# Side-chain substitutions in a minibinder against Bacteroidota pantothenate synthetase

A phenylalanine near the amino terminus is the most distinctive residue of the site studied on this Bacteroidota pantothenate synthetase. In the starting model of a 67-residue minibinder, its ring lay against both the binder's first helix and its third strand. All structures were computed, and whether a change helped or hindered binding was a prediction that no experiment checked.

Target sequence: MVQVMNFPIEIVGCPIVREKSGLALSSRNALLSEQERTTAAVIYRILSESKQLMHEKTVAETKAWVIDRLNAIDGLKVEYYEIVNGNSLQSITDWSDADYVVGCVTVYCGKVRLIDNINYK

Starting binder sequence: ESERERIRRLVRARLLSRPPGIFSDLEDRDFTIRDDGDDFVVLVRPNPNFVVRATLPKALVAAAANQ

Backbone model:
């Protein structure tokens, strides 16, 4: 087992630059066909809709909701969705576990692996 | 292994020990390494709008070269 060195890590807030569709601007998005870009833009919409769920669902229920909604879209397959403390990158189990809460997703759109995030608080 | 390669290796290992799987497909261009006195400050961008900052003491990088 390789020991992992312990040094400070944190998510740094930055302005989000997004296309009109909601899709985050990145060099990886330039590899997408127009059809793939249309499909991928739904990822951000679903993530954005999930922000309301923190007021009525547990963290676990919110994760499941996002995964189910994304996987229901033809052409998308969630690799990973986790809701984490933004200052430690550790998963949370209760919305009160952290003041800075970020959802982090990886989704395959066909063969292309897409990454996005949403701030819950 | 160059110093920059070692720095990226250490940061990758630290990130992969965490639950978020978004770091499993990082490329070298996703890292920005800045020399900051006794530390390297490493910015990791799996997405341009999602930035992780790691503060990596130079002593740890030097120690890893001897392993």
């Amino acid at each position: 087992m390789v020991q992992v060195m312990n040094f400070p890590i944190e998510i740094v807030g930055c302005p989000i630059v997004r296309e009109k569709s909601g899709l985050a601007l990145s060099s990886r998005n330039a590899l997408l066909s127009e059809q793939e870009r249309t499909t991928a833009a739904v990822i951000y919409r679903i993530l954005s809709e999930s922000k309301q769920l923190m007021h009525e669902k547990t963290v676990a229920e919110t994760k499941a909701w996002v995964i189910d909604r994304l996987n229901a879209i033809d052409g998308l397959k969630v690799e990973y969705y986790e809701i984490v403390n933004g200052n430690s990158l550790q998963s949370i189990t209760d919305w009160s576990d952290a003041d800075y809460v970020v959802g982090c997703v990886t989704v395959y759109c066909g063969k292309v692996r897409l990454i996005d995030n949403i701030n819950y608080k | 292994e160059s110093e920059r390669e070692r720095i990226r290796r250490l940061v990758r290992a630290r990130l992969l020990s965490r639950p978020p799987g978004i770091f499993s497909d990082l490329e070298d261009r996703d890292f920005t390494i800045r020399d900051d006195g006794d530390d390297f400050v490493v910015l990791v961008r799996p997405n341009p709008n999602f930035v992780v900052r790691a503060t990596l003491p130079k002593a740890l990088v030097a120690a890893a070269a001897n392993q």

Each variant carried two substitutions in the binder and was compared with the working design, the best sequence up to that point.

## 1. P48D+L60V

P48D+L60V was predicted to be tolerated, leaving the working design unchanged. The binder's loop residue P48 had rested on target L25 and S26, and L60, in its second helix, on target M5. The variant could not be placed reliably, so the apparent tolerance was uncertain.

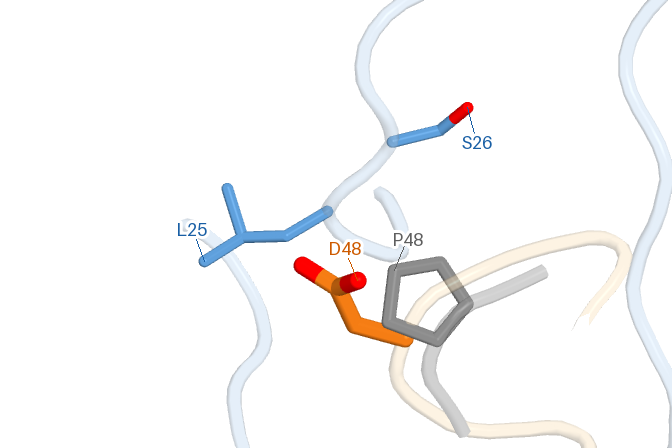
P48D is shown with target L25 and S26, with the old side chain gray, the new one orange and target residues blue, as in all close-ups. The close-ups each come from a single predicted structure, whose polar contacts are dashed; some don't hold up in repeat predictions, and the text doesn't count them.

## 2. R14L+E27T

Predicted affinity held level with R14L+E27T, which was not adopted. In the first helix, R14 had hydrogen-bonded to the backbone of target M5 and F7, whereas leucine kept only the packing on target I9. Loop position 27 gave up a marginal contact with target R28. The arginine's bonds therefore seemed dispensable in this background.

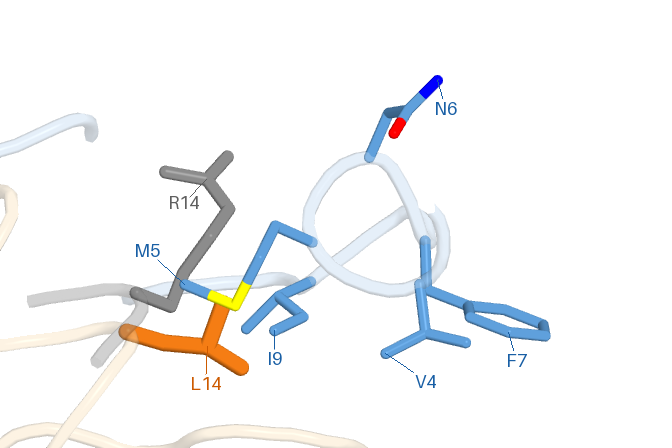
R14L is shown with target M5, F7 and I9.

## 3. S24T+D25S

The loop pair S24T+D25S was predicted to be neutral and was set aside. Binder position 24 lost its hydrogen bond to target R113, while position 25 traded a salt bridge with that arginine for a hydrogen bond. An uncharged partner may have been enough for R113.

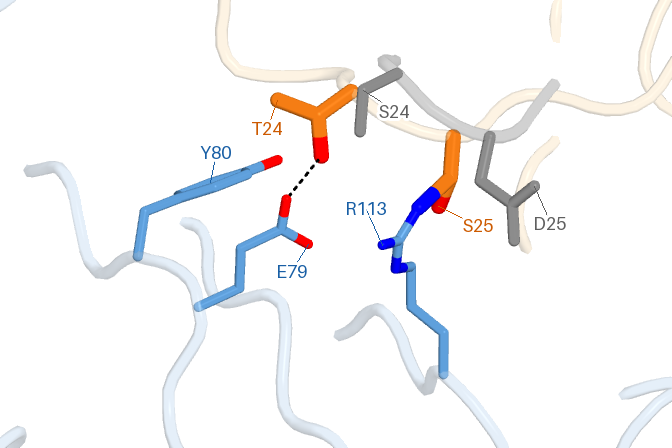
S24T and D25S are shown with target E79, Y80 and R113.

## 4. A13P+A54M

A13P+A54M was predicted to impair binding. Binder A13 had made no lasting contact, and A54, in the third strand, had lain against target F7. Proline could have disrupted the first helix, or methionine crowded the ring, but the variant's pose was too uncertain to tell.

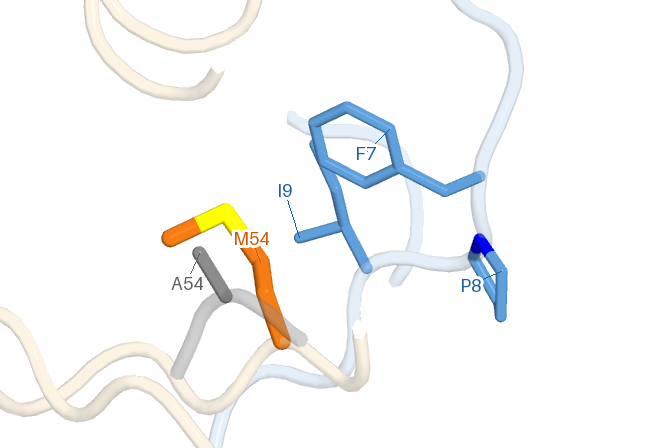
A54M is shown with target F7, P8 and I9.

## 5. L10I+F50M

With L10I+F50M, predicted affinity rose, and this became the working design. In the first helix, isoleucine reached target F7 as well as M5. In the loop, methionine retained target I11 and N117 but left C104, and neighbouring binder N49 gained a hydrogen bond to target D116. Some packing was lost elsewhere, so the contacts gave no clear explanation.

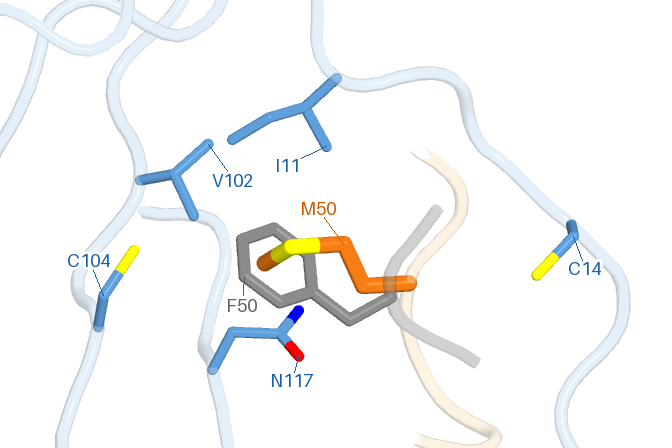
F50M is shown with target I11, C104 and N117.

## 6. R53F+L60V

R53F+L60V was predicted to be severely damaging. Binder R53 had paired its backbone with target E10 and formed a salt bridge to it, while L60 had only grazed the target. No dependable pose emerged, but removing the charge opposite the glutamate was a plausible cause.

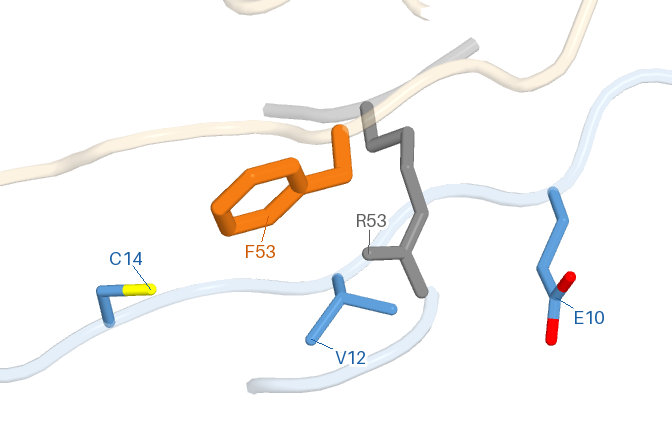
R53F is shown with target E10, V12 and C14.

## 7. V11T+P19L

V11T+P19L was predicted to improve binding greatly and was carried forward. In the first helix, threonine only brushed target F7, against which valine had packed. In the loop, proline had touched target E82 and Q90, whereas leucine spread across Y80, E82, V84 and L89. Binder I22 also gained target Y80 and V105. Fuller burial of this largely hydrophobic patch was the likeliest explanation, although neither substitution was tested alone.

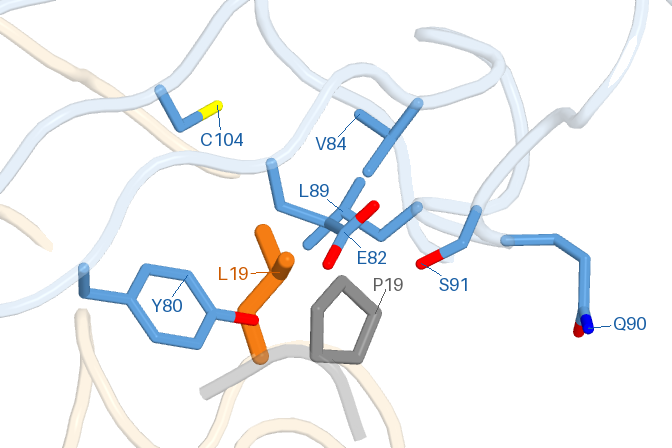
P19L is shown with target Y80, E82, V84, L89 and Q90.

## 8. N49F+T55F

Predicted affinity fell with N49F+T55F. Like the asparagine before it, binder F49 only skimmed target D116 and N117, and F55 preserved threonine's backbone bond and packing with target P8. Neither ring found a new partner, though the contacts did not otherwise account for the decline.

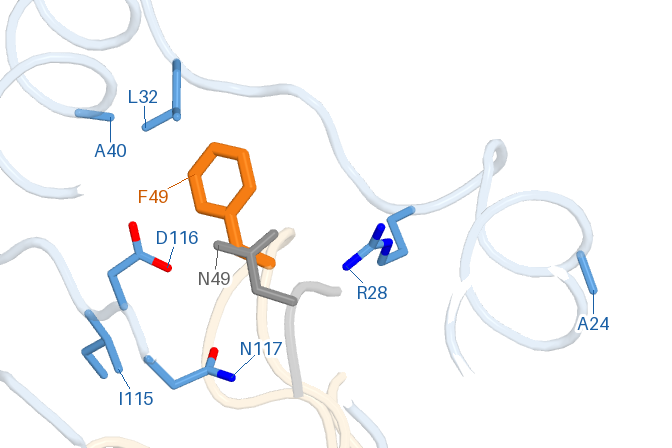
N49F is shown with target A24, D116 and N117.

## 9. I10L+M50F

I10L+M50F was predicted to be advantageous and became the working design. Binder L10 touched target M5 but no longer F7. F50 added target I115 to the I11, C104 and N117 that methionine was by then contacting, and binder N49 gained a backbone hydrogen bond to N117.

This reversed variant 5, which had also been favored. The preference may have depended on the intervening V11T+P19L, or reflected uncertainty in the predictions.

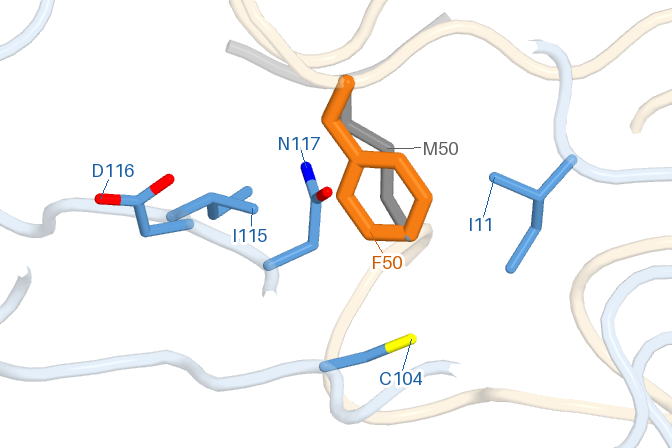
M50F is shown with target I11, C104, I115 and N117.

## 10. R18H+G21Q

For R18H+G21Q, predicted affinity fell steeply. Binder R18, at the end of the first helix, had hydrogen-bonded to the backbone of target S88 and packed on L89 and Q90; the shorter histidine kept only L89. In the loop, Q21 touched target E79 and Y80 and retained glycine's backbone bond to R113, but lost the one to T106. Binder L19 also left target V84. Either substitution could have been responsible.

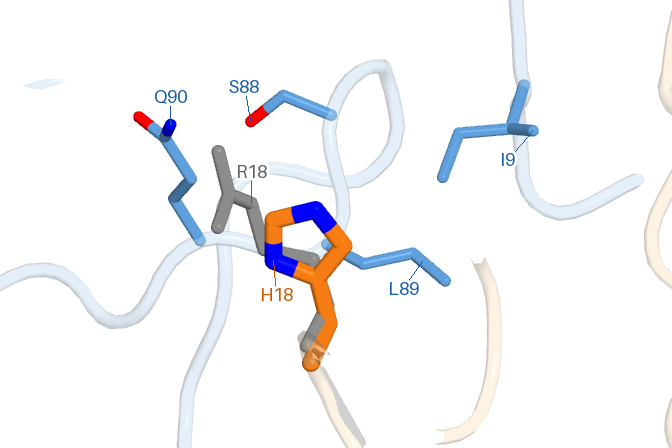
R18H is shown with target S88, L89 and Q90.

## 11. A13T+G21A

A13T+G21A was predicted to impair binding heavily. Binder position 13 had scarcely met the target, but A21, like glutamine, touched target Y80 and lost the T106 bond. Binder L19 again left target V84, and I22 left V105. Even a methyl group at position 21 may have displaced the loop, although threonine could also have weakened the helix.

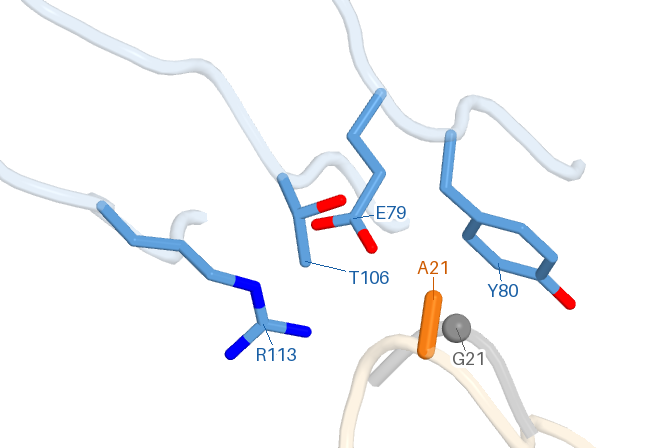
G21A is shown with target Y80, T106 and R113.

## 12. R18F+I22T

A large drop in predicted affinity followed R18F+I22T. Binder F18 still packed on target L89 and Q90 but could not bond to S88. I22 had nestled among target Y80, C104, V105 and I115, and threonine exchanged that packing for hydrogen bonds to Y80. New polar bonds apparently failed to compensate for the lost burial and arginine contact.

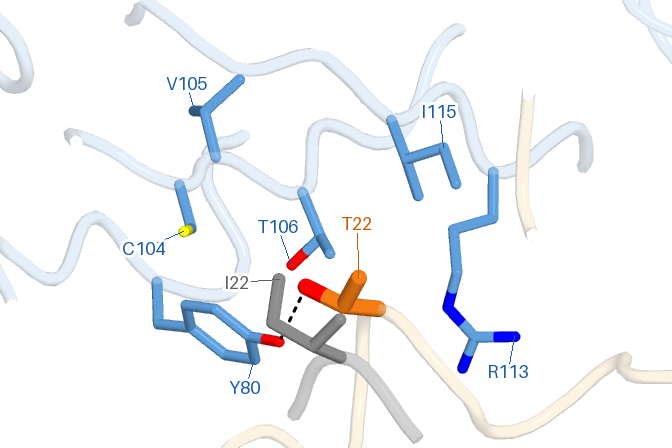
I22T is shown with target Y80, C104, V105 and I115.

## 13. P48L+L60F

P48L+L60F was predicted to be damaging. Binder position 48 shifted from target S26 to L25, gaining a backbone bond. F60 kept target F7 but lost M5, as did binder L10, suggesting that the ring fitted poorly among the helices. Binder N49 also lost its bond to target N117, so the cause remained ambiguous.

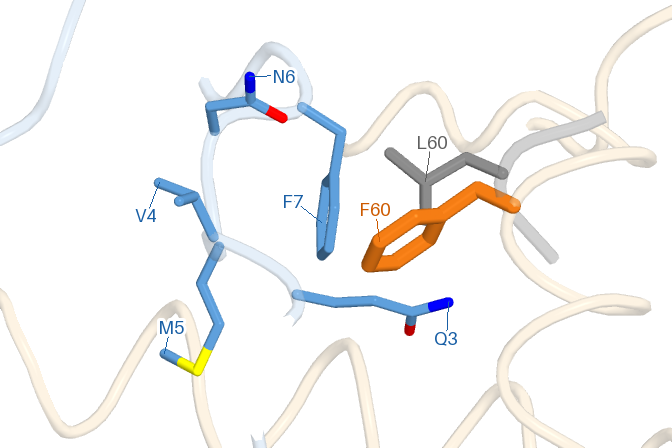
L60F is shown with target M5 and F7.

## 14. V51P+L56V

The third-strand pair V51P+L56V lowered predicted affinity. Binder P51 kept a backbone bond and packing with target V12, and V56 still touched target F7. Further away, binder R18 lost target S88 and A64 lost target M5. The nearly unchanged local contacts did not explain the result.

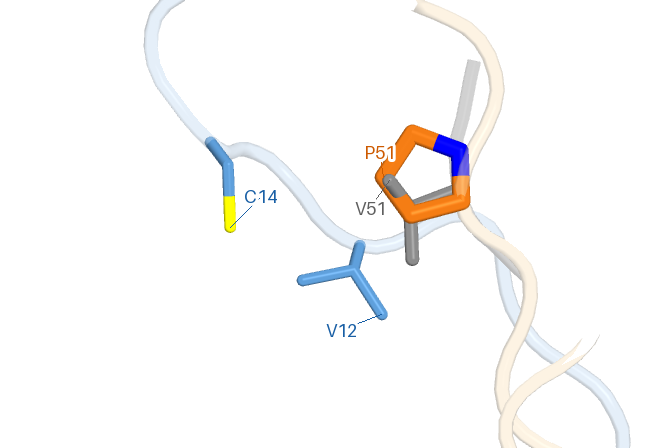
V51P is shown with target V12 and C14.

## 15. R53I+A64M

R53I+A64M was predicted to be strongly damaging. Binder I53 made only glancing contact with target E10 and V12, losing both the salt bridge and the backbone pairing. In the second helix, M64 lacked alanine's contact with target M5. Together with variant 6, this suggested that hydrophobic residues were poor replacements for the arginine.

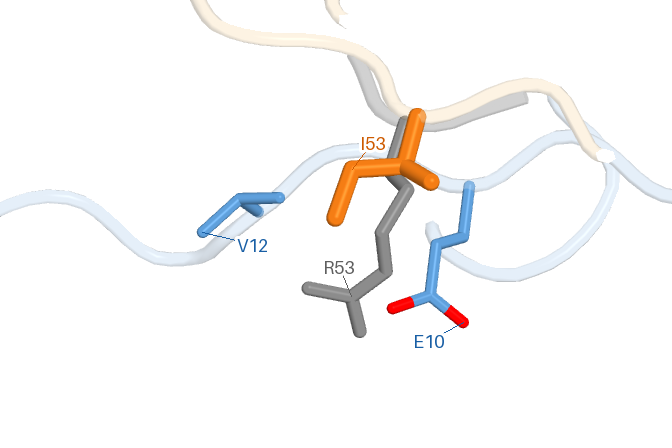
R53I is shown with target E10 and V12.

## 16. P46V+N49W

Predicted affinity was essentially unchanged by P46V+N49W, and the working design stayed. Binder V46 packed on target I115, which proline had just grazed. W49 exchanged asparagine's contacts with target I16, A24 and N117 for packing on the target's R18 and a hydrogen bond to its D116. Gains and losses in this loop may have cancelled.

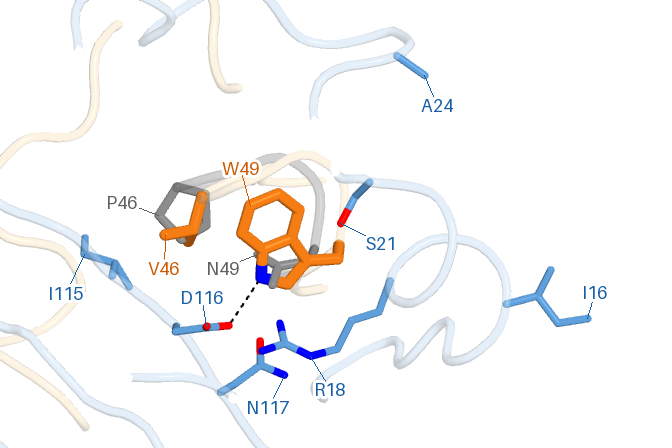
P46V and N49W are shown with target I16, R18, A24, I115, D116 and N117.

## 17. L10A+L19F

With L10A+L19F, predicted affinity fell sharply. Binder A10 still touched target M5, while F19 retained target Y80, V84 and L89 but lost E82. Binder F50 and A64 lost target I115 and M5, respectively. The rigid ring may have fitted less well than leucine, or alanine may have left a cavity beside the helix.

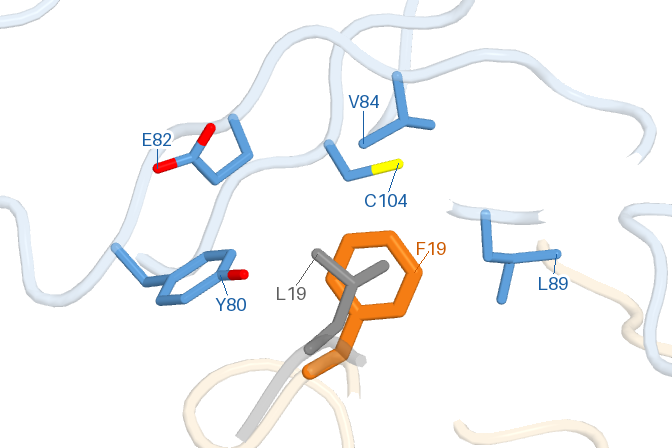
L19F is shown with target Y80, E82, V84 and L89.

## 18. R18K+V51Y

R18K+V51Y was predicted to impair binding. Binder K18 kept the positive charge and its packing on target L89, but hydrogen-bonded to Q90 instead of the S88 backbone. Y51 maintained pairing with target V12 and added C14. Every replacement of binder R18 had lost the S88 bond and fared worse, hinting that charge alone was insufficient, although each came with a second substitution.

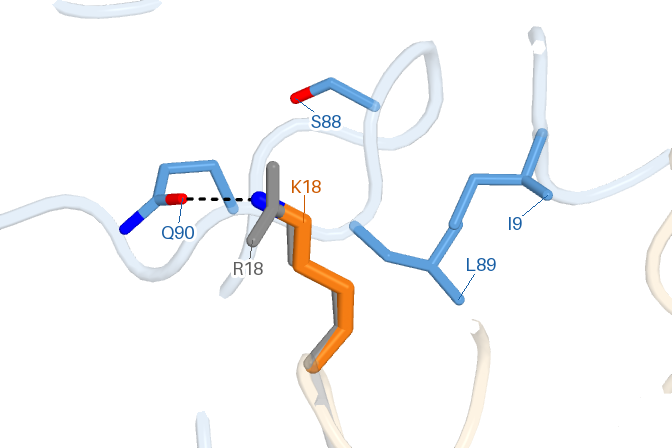
R18K is shown with target S88, L89 and Q90.

## What the target favored

The best design was variant 9, which differed from the start only by V11T+P19L. Its interface was modelled with confidence, and its predicted affinity was much higher.

Final binder sequence: ESERERIRRLTRARLLSRLPGIFSDLEDRDFTIRDDGDDFVVLVRPNPNFVVRATLPKALVAAAANQ

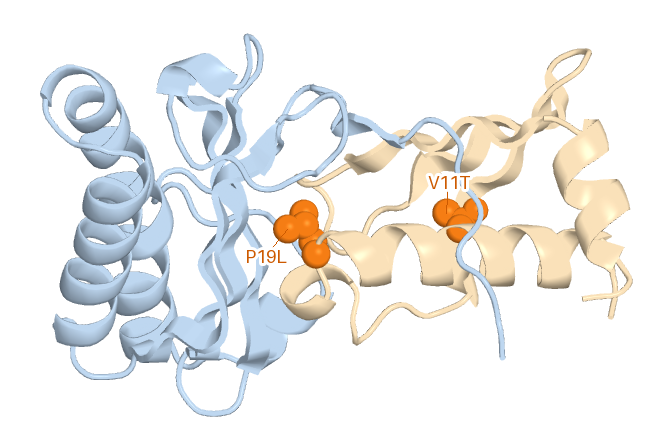
The final complex is shown with the target pale blue, the binder pale orange and side chains that differ from the start as orange spheres.

The predictions favored a hydrophobic binder loop, with leucine at 19 on target Y80, V84 and L89, isoleucine at 22 against C104, V105 and I115, and glycine at 21, whose backbone bonded to T106 and R113. They also favored arginine at binder position 18, reaching target S88, and at 53, opposite target E10 on a strand paired with the target's own. Binder position 50 suited a large nonpolar residue over target I11, finally phenylalanine, while L10, L60 and A64 covered target M5. Binder positions 14, 24, 25, 27 and 46 appeared more permissive.

Because substitutions came in pairs, individual preferences remained inferences. With that limit, the predictions argued against any side chain at 21, a polar residue at 22, an aromatic ring at 19 or 60, proline in the first helix or third strand, and replacing the arginine at 18 or 53.